Engineer: Which surface does this nanobody cover on its target, a thioredoxin family protein from Actinomycetes?

The target sequence is: MRVQLLVIEDCPNSAVASNRLEAAFKLLGIDGASVVHRVMKTSADVLGTEFAGSPTITVDGLDLFPSTPTEELTCRVYSTPLGLQGAPTVEQLAAAFTARGLRKR

The starting nanobody is: QVQLQESGGGLVQAGGSLRLSCTTSGFTLNSIGISWFRQAPGEEREFVGEITFFNGGTRYADSVKGRFTISRDNAKNTFYLQMNSLKTEDTAVYYCARGKGNYYGSTKPSSYDPWGQGTQVTVSS

Computed backbone of the complex, before any changes:
């Protein structure tokens, strides 16, 4: 399993997303999981990715929260049960990983 | 039915100030935010700035940073563009537009729908 966090410097919430990923791994009992951070600086950087605004979270190259990819270096909004936020909630992340069968045995 | 309407445009001398309003109607806004654009004759629409609803953040084009301020009223149905230290190059039709999709911070007009009809700002020397 490869988890990537695709971000741009001009958008907030990369740290929030990273912290929430870490918390979701702890909830699922996934120890030692690593997240590859990729900073997108040009439109060429997003080619061949599922980047859909910063932050985008991919697992094995597929967007954990499927959306329409974009070539623009822009910021992303997530719908959550608490309204619009700049990153998914810890609970949403945990549920998304569980739906993909990713948890500690 | 979503509608946006700009007002407050007019003629002002260089160095002066104007405040534009963008009034929204037709739904509860749960979109990402509102952006201001401007278009001078013969040019494409240029991003001026935005306010995002969920965090209250603002962003400005370099050409207006420090001179223009975007705000909203407490009722959340009216947004303002305060324009200070106006220059002749600020002359344009000013539009407000609602962000669409799951993005904010876009400077591309295609990321916005709907648009207001525009209000003319003319800055004389």
């Amino acid at each position: 399993m490869r988890v990537q966090l695709l971000v741009i410097e001009d958008c907030p919430n990369s740290a929030v997303a990273s912290n929430r990923l870490e918390a979701a791994f702890k909830l699922l009992g996934i120890d030692g999981a690593s997240v590859v951070h990729r900073v997108m600086k040009t439109s060429a950087d997003v080619l061949g990715t599922e980047f859909a605004g910063s932050p985008t979270i991919t697992v094995d190259g597929l967007d954990l929260f499927p959306s329409t990819p974009t070539e623009e270096l822009t910021c992303r909004v997530y719908s959550t049960p608490l309204g619009l936020q700049g990153a998914p909630t810890v609970e949403q992340l945990a549920a998304a990983f569980t739906a993909r069968g990713l948890r500690k045995r | 039915q979503v509608q946006l309407q700009e007002s407050g445009g007019g003629l002002v001398q260089a160095g002066g100030s104007l405040r534009l309003s963008c009034t929204t109607s037709g739904f509860t806004l749960n979109s990402i935010g509102i952006s201001w654009f401007r278009q001078a004759p013969g040019e494409e629409r240029e991003f001026v700035g935005e306010i995002t609803f969920f965090n209250g953040g603002t962003r400005y084009a370099d050409s207006v940073k420090g001179r223009f301020t975007i705000s909203r009223d407490n009722a959340k149905n009216t947004f303002y563009l305060q324009m200070n230290s106006l220059k002749t190059e600020d002359t344009a039709v000013y539009y407000c537009a609602r962000g669409k999709g799951n993005y904010y911070g876009s400077t591309k007009p295609s990321s916005y729908d709907p648009w207001g009809q525009g209000t003319q700002v003319t800055v004389s020397s």

Analyst: It covers a patch made mostly of loops. CDR3 lies along the target stretch from E72 to V77 and reaches P12 and N13, while CDR2 meets target L84 to G86. Every structure here is computed, and each verdict on binding comes from assessing a predicted interface, with nothing measured. Numbering runs sequentially along each chain and follows no antibody scheme.

Engineer: The first round is T52F/P109V. What do those binder residues touch?

Analyst: Neither T52 in CDR2 nor P109 in CDR3 has a lasting contact with the target. The pair is predicted to bind worse. The model cannot place the variant reliably, so contacts offer no explanation, and the starting design stays.

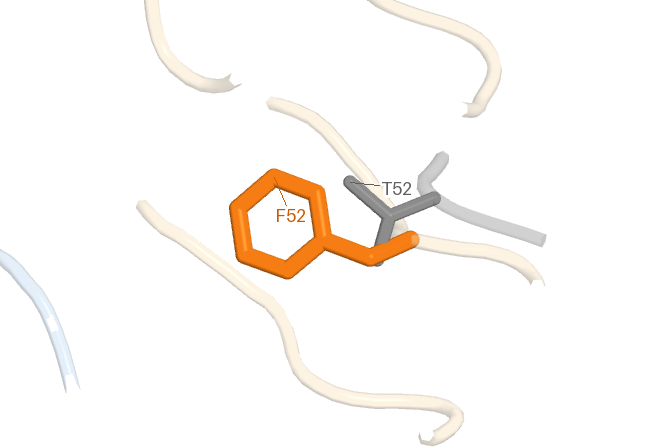
T52F is shown with the old side chain gray and the new one orange; target residues, blue in close-ups, are too distant to appear here. Dashes in these pictures mark polar contacts in a single prediction; some don't hold up in repeat predictions, and the text doesn't count them.

Engineer: What about I32T/S111P?

Analyst: I32 in CDR1 rests against target V77, and S111 in CDR3 grazes target E72. Predicted affinity falls, and the pair is dropped. No dependable complex emerges, and either replacement could be responsible.

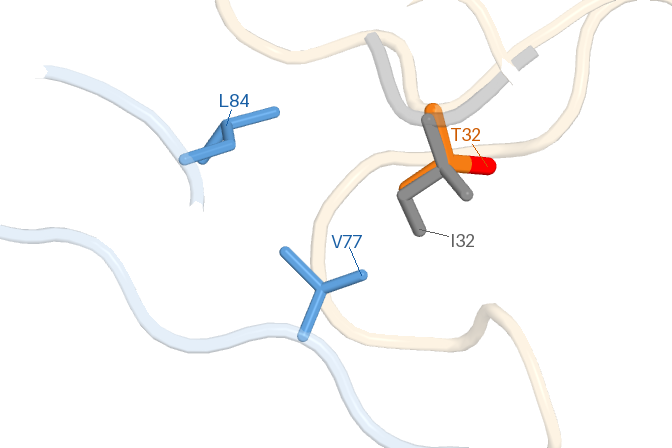
I32T is overlaid on the earlier design's pose, beside target V77 and L84.

Engineer: And Y104W, in CDR3?

Analyst: Y104 lies against target P12, C75, R76 and V77 and hydrogen-bonds to N13, while its backbone bonds to target T74 and C75. Predicted affinity rises sharply, making this the best design so far. W104 gives up the N13 bond and the R76 contact but keeps the rest. Elsewhere, binder R59 gains a hydrogen bond to the backbone of target L73, and binder T107 gains one to target E72. The larger ring probably fills this mostly nonpolar spot better.

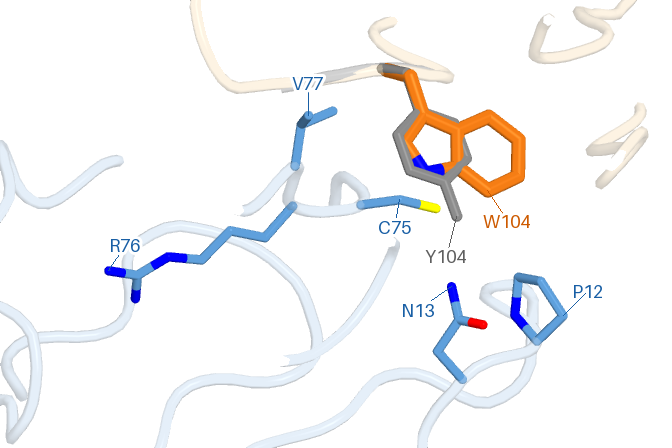
Y104W appears among target P12, N13, C75, R76 and V77.

Engineer: With W104 carried forward, how does N55S/S106Y fare?

Analyst: N55 in CDR2 only brushes target N13. S106 in CDR3 hydrogen-bonds to target E72 and, through its backbone, to T74. The variant is far less likely to bind, by the model, and has no reliable placement. A bulky tyrosine may not fit the serine's polar niche, though N55S could contribute.

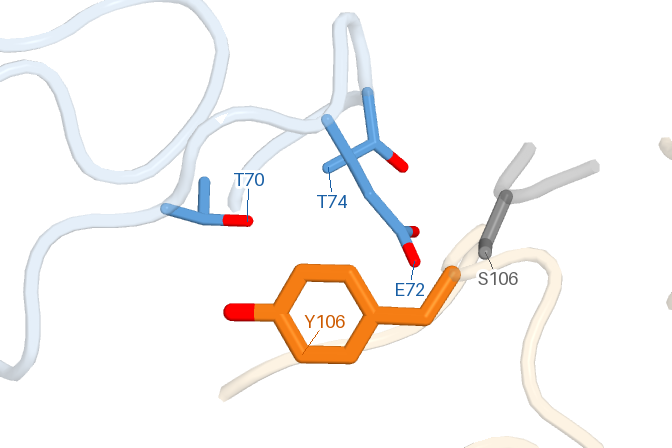
S106Y is drawn with target T70, E72 and T74.

Engineer: What happens with L29S/T52F?

Analyst: L29 in CDR1 skims target L84, and T52 has no consistent partner. This pair outperforms the best design so far in silico, and both replacements are kept. S29 still skims L84, while F52 settles against target V77, Q85 and G86, and binder F54 loses its contacts with V77 and L84. The new ring plausibly covers surface that threonine cannot reach, but its effect is not separated from that of L29S. T52F also belongs to the losing pair in round one, so its company seems to matter.

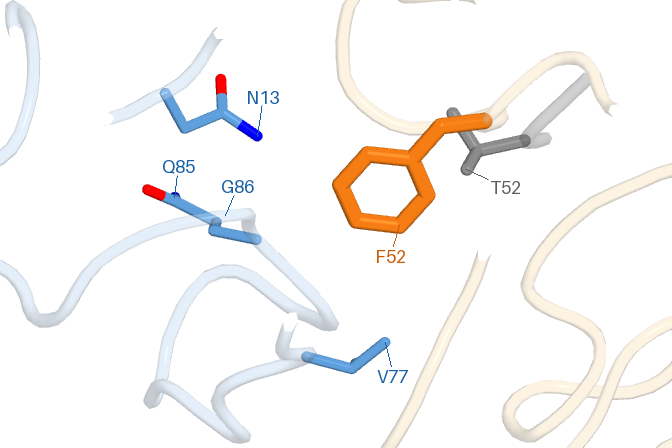
T52F is shown near target N13, V77, Q85 and G86.

Engineer: How about W104Y/K108R on that design?

Analyst: W104 sits against target P12, C75 and V77, and K108 in CDR3 leans on target E72. The pair is predicted to be very damaging, with no trustworthy pose. Round three makes the loss of tryptophan the likely cause, although K108R is not judged alone.

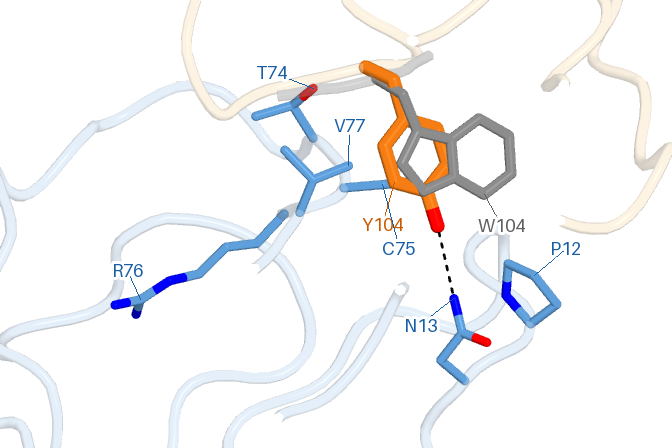
W104Y is surrounded by target P12, N13 and T74 through V77.

Engineer: What does R59F do?

Analyst: R59 in CDR2 lies against target D10 and hydrogen-bonds to the backbone of target L73. Predicted affinity falls steeply, so arginine stays. F59 touches target I8 and D10, but the hydrogen bond is gone. An acidic side chain and a backbone carbonyl probably suit a positive hydrogen-bond donor much better than a nonpolar ring.

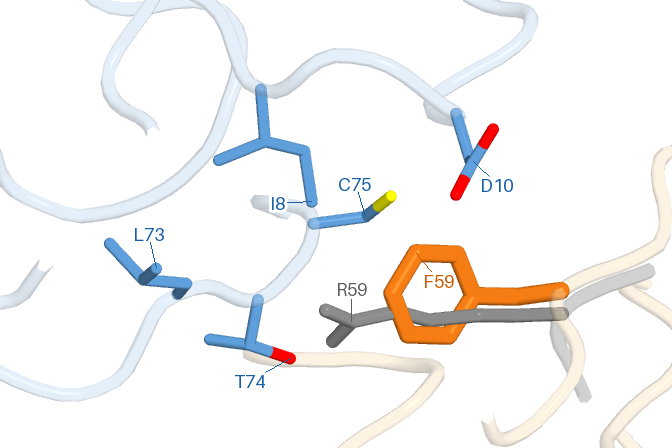
R59F appears with target I8, D10, L73, T74 and C75.

Engineer: And S29D/S106T?

Analyst: S29 lightly touches target L84, and S106 bonds to target E72 and T74. The variant underperforms in silico and is set aside. D29 and T106 keep those same contacts, which therefore leave the result unexplained.

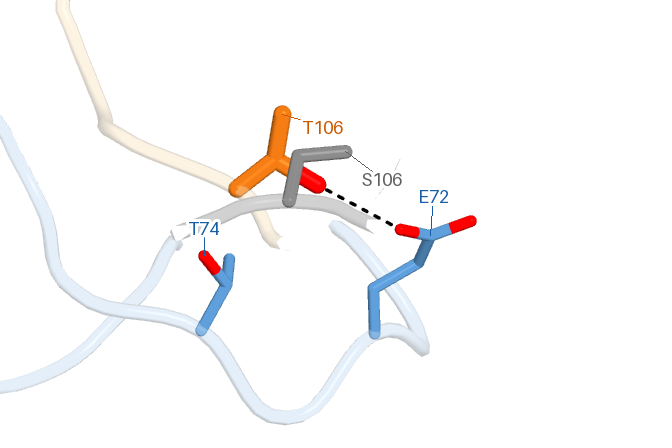
S106T is drawn beside target E72 and T74.

Engineer: What comes of G101E/N102S, both in CDR3?

Analyst: G101 grazes target V77, and N102 forms a backbone-to-backbone hydrogen bond with it. The pair is predicted to bind worse. E101 just reaches target L84, and S102 holds no stable contact. Binder F52 moves from target V77, Q85 and G86 to P12 and C75, while binder I32 picks up target Q85. Serine has the same backbone groups as asparagine, so the lost bond suggests a shifted loop, perhaps because the flexible glycine is gone.

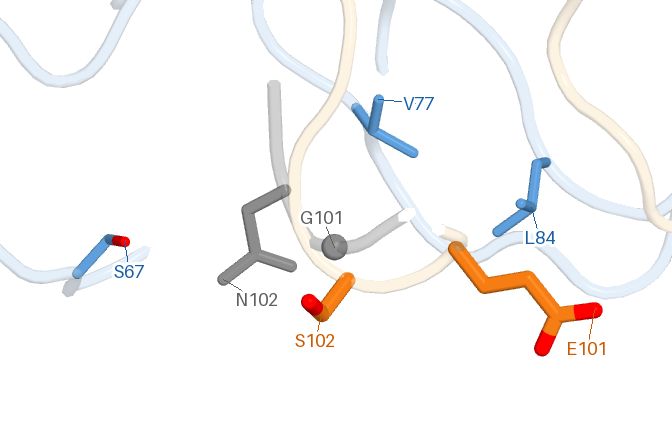
G101E and N102S are shown with target S67, V77 and L84.

Engineer: How does T58Y/N102M compare?

Analyst: T58 in CDR2 has a glancing contact with target D10, and N102 has its backbone bond to target V77. By the model, this variant is much less likely to bind than the best design so far. Its placement is uncertain. Either larger side chain might disturb its loop, but the two effects cannot be separated.

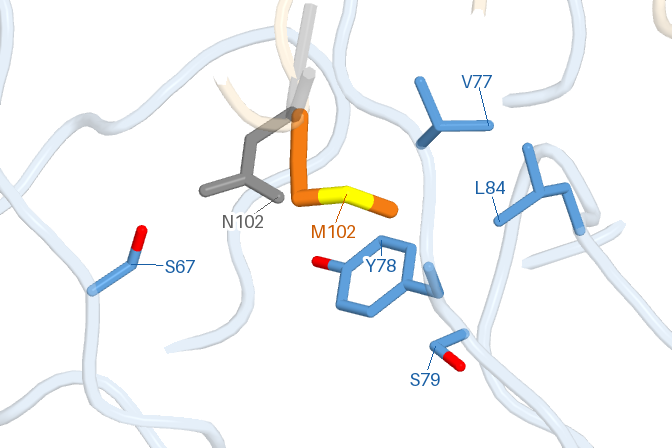
N102M appears near target S67, V77, Y78, S79 and L84.

Engineer: What about F54Y, in CDR2?

Analyst: F54 rests on target Q85. Predicted affinity falls, and phenylalanine stays. Y54 keeps that contact and adds a hydrogen bond to Q85, so the contacts do not account for the decline. Possibly the bond fails to repay the cost of taking the hydroxyl out of water.

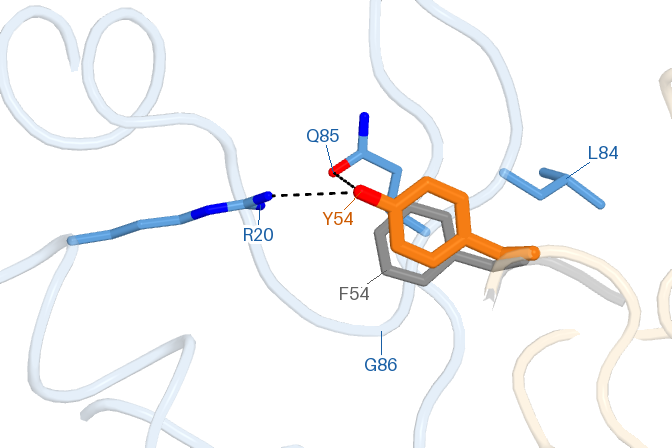
F54Y is drawn with target R20, L84, Q85 and G86.

Engineer: And G57L/Y103R?

Analyst: G57 in CDR2 brushes target P12. Y103 in CDR3 lies across target A52, G53, T70 and T74 and hydrogen-bonds to the backbone of target T68. The pair underperforms badly in silico. L57 now presses on P12, while R103 bonds to the backbones of A52 and T68 but stays packed only against T70. Losing the ring's broad coverage may be the cost, though leucine could also strain a turn that favors glycine.

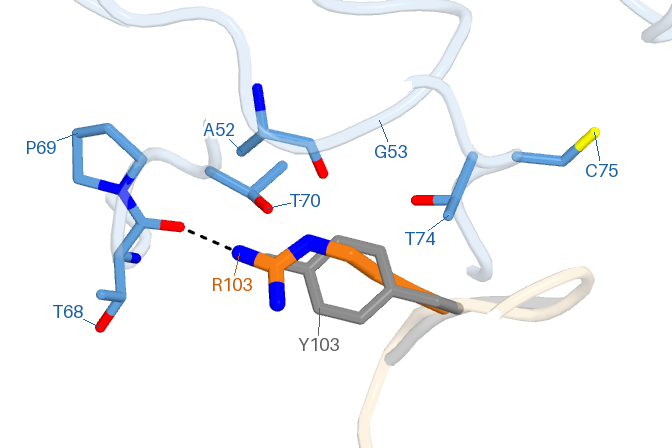
Y103R is shown among target A52, G53, T68, T70 and T74.

Engineer: What does W104Y do by itself?

Analyst: W104 still covers target P12, C75 and V77, with backbone bonds to T74 and C75. Going back to tyrosine is predicted to be highly damaging, and no convincing complex results. The replacement is thus enough for a large loss without K108R, supporting the inference that this spot needs the bigger ring.

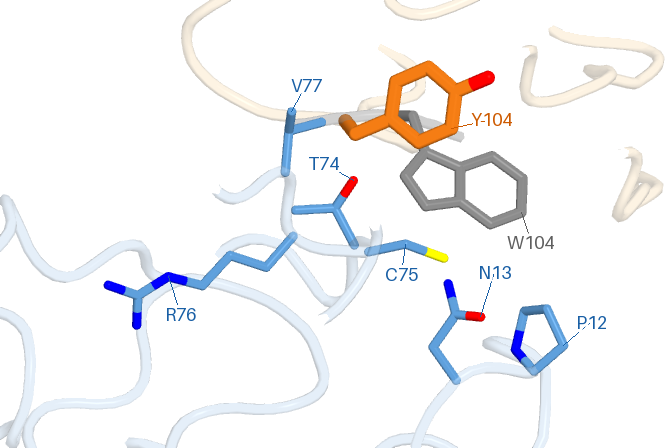
W104Y is overlaid on the earlier pose, with target P12, N13 and T74 through V77.

Engineer: How does I32T/S111N turn out?

Analyst: I32 contacts target V77 and L84 at this stage, and S111 has no regular partner. The pair is predicted to bind better and becomes the best design so far. T32 keeps only V77, N111 grazes target E72, and binder Y103 loses target A52. These contacts do not explain the gain. I32T also appears in round two's losing pair, on a different background, so neither replacement can take the credit alone.

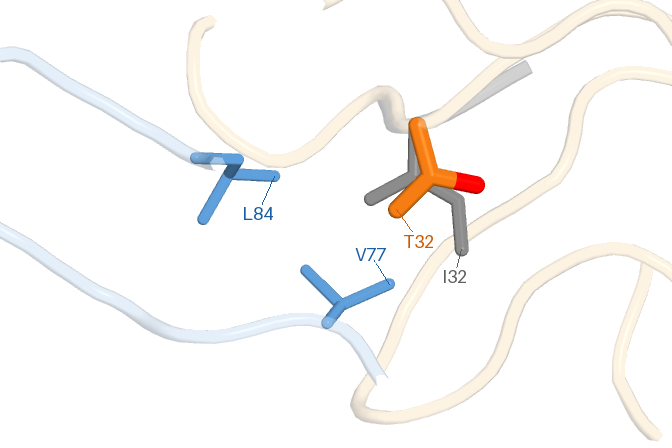
I32T appears beside target V77 and L84.

Engineer: From there, what about T58Y/W104R?

Analyst: T58 skims target D10 and P12, and W104 occupies its site on target P12, C75 and V77. Predicted affinity falls a long way, with no credible pose. Arginine probably puts a charge where a broad aromatic surface is favored, though T58Y is now part of two large losses.

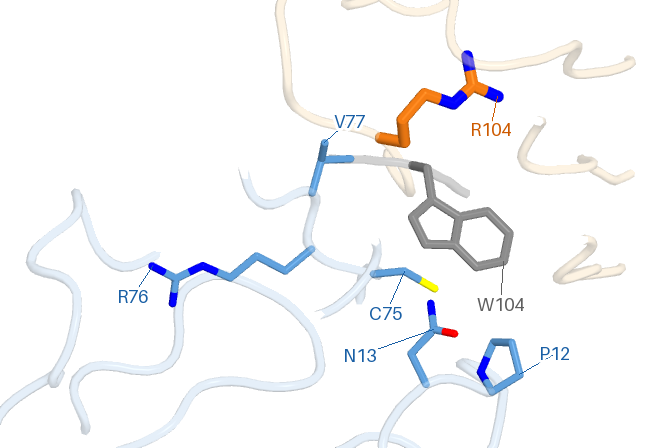
W104R is overlaid on the earlier pose, among target P12, N13, C75, R76 and V77.

Engineer: And Y103D?

Analyst: Y103 lies against target G53, T70 and T74. The variant is predicted to bind far worse, and the model cannot settle on a placement. Aspartate is short and charged, so it likely cannot replace the ring's packing. This time the loss belongs to position 103 alone.

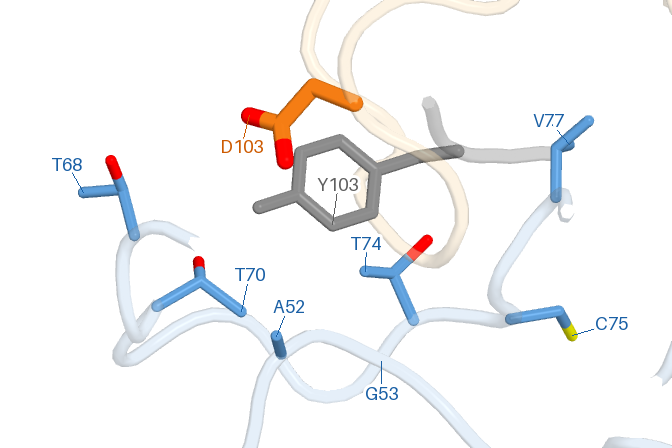
Y103D is overlaid on the earlier pose, near target A52, G53, T68, T70 and T74.

Engineer: What happens with S29R/T58D?

Analyst: Both original contacts are faint, S29 with target L84 and T58 with target D10 and P12. The model makes this variant far less likely to bind and gives it no dependable pose. D58 might repel target D10, but S29R could matter too. Neither is kept.

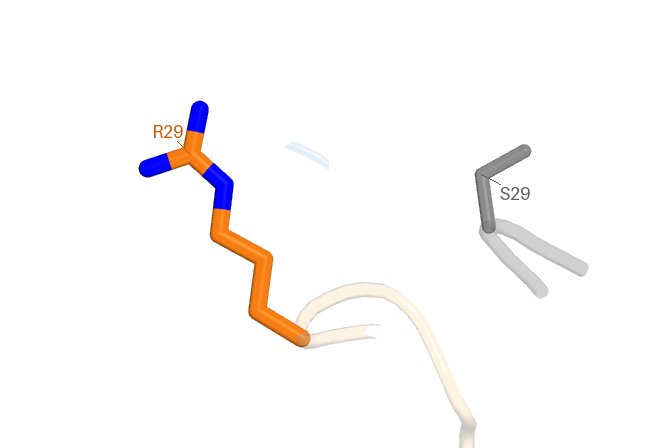
S29R is overlaid on the earlier pose, with no target residue near enough to draw.

Engineer: Which design is best overall?

Analyst: The one carrying L29S/I32T/T52F/Y104W/S111N. It is predicted to bind far better than the start, and its interface is modelled with confidence.

Its sequence is: QVQLQESGGGLVQAGGSLRLSCTTSGFTSNSTGISWFRQAPGEEREFVGEIFFFNGGTRYADSVKGRFTISRDNAKNTFYLQMNSLKTEDTAVYYCARGKGNYWGSTKPSNYDPWGQGTQVTVSS

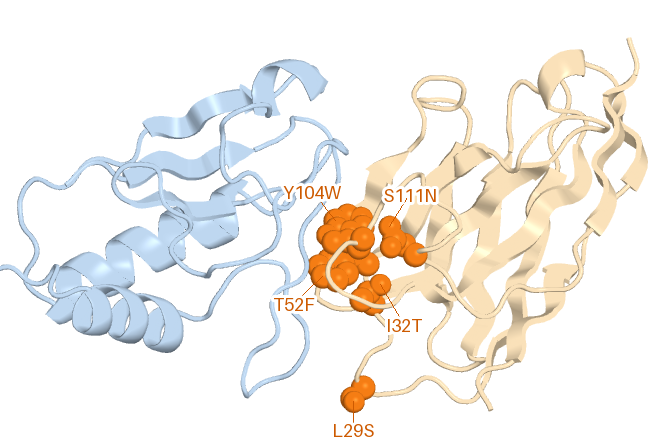
The whole final complex shows the target in pale blue, the binder in pale orange and the side chains that differ from the start as orange spheres.

Engineer: So what does this target want from a binder?

Analyst: The predictions favor a CDR3 that pairs large rings with backbone hydrogen bonds. Tryptophan at 104, over target P12, C75 and V77, has the clearest support, alongside tyrosine at 103 over target G53, T70 and T74. The backbones of binder N102 and W104 bond to the target backbone, while the small polar S106 and T107 engage target E72.

In CDR2, the predictions favor phenylalanines at 52 and 54 against target Q85 and G86, with binder F52 and T32 also covering target V77. Position 59 favors arginine, which bonds to the backbone of target L73 and forms a salt bridge with target D10. Binder framework residue K65 also pairs with D10, although binder D62 puts a like charge nearby.

They argue against a smaller ring at binder position 104, a charge at 103 or 104, phenylalanine at 59 and tyrosine at 54. Replacements at 58, 101, 102 and 106 also call for caution, though that evidence comes only from pairs.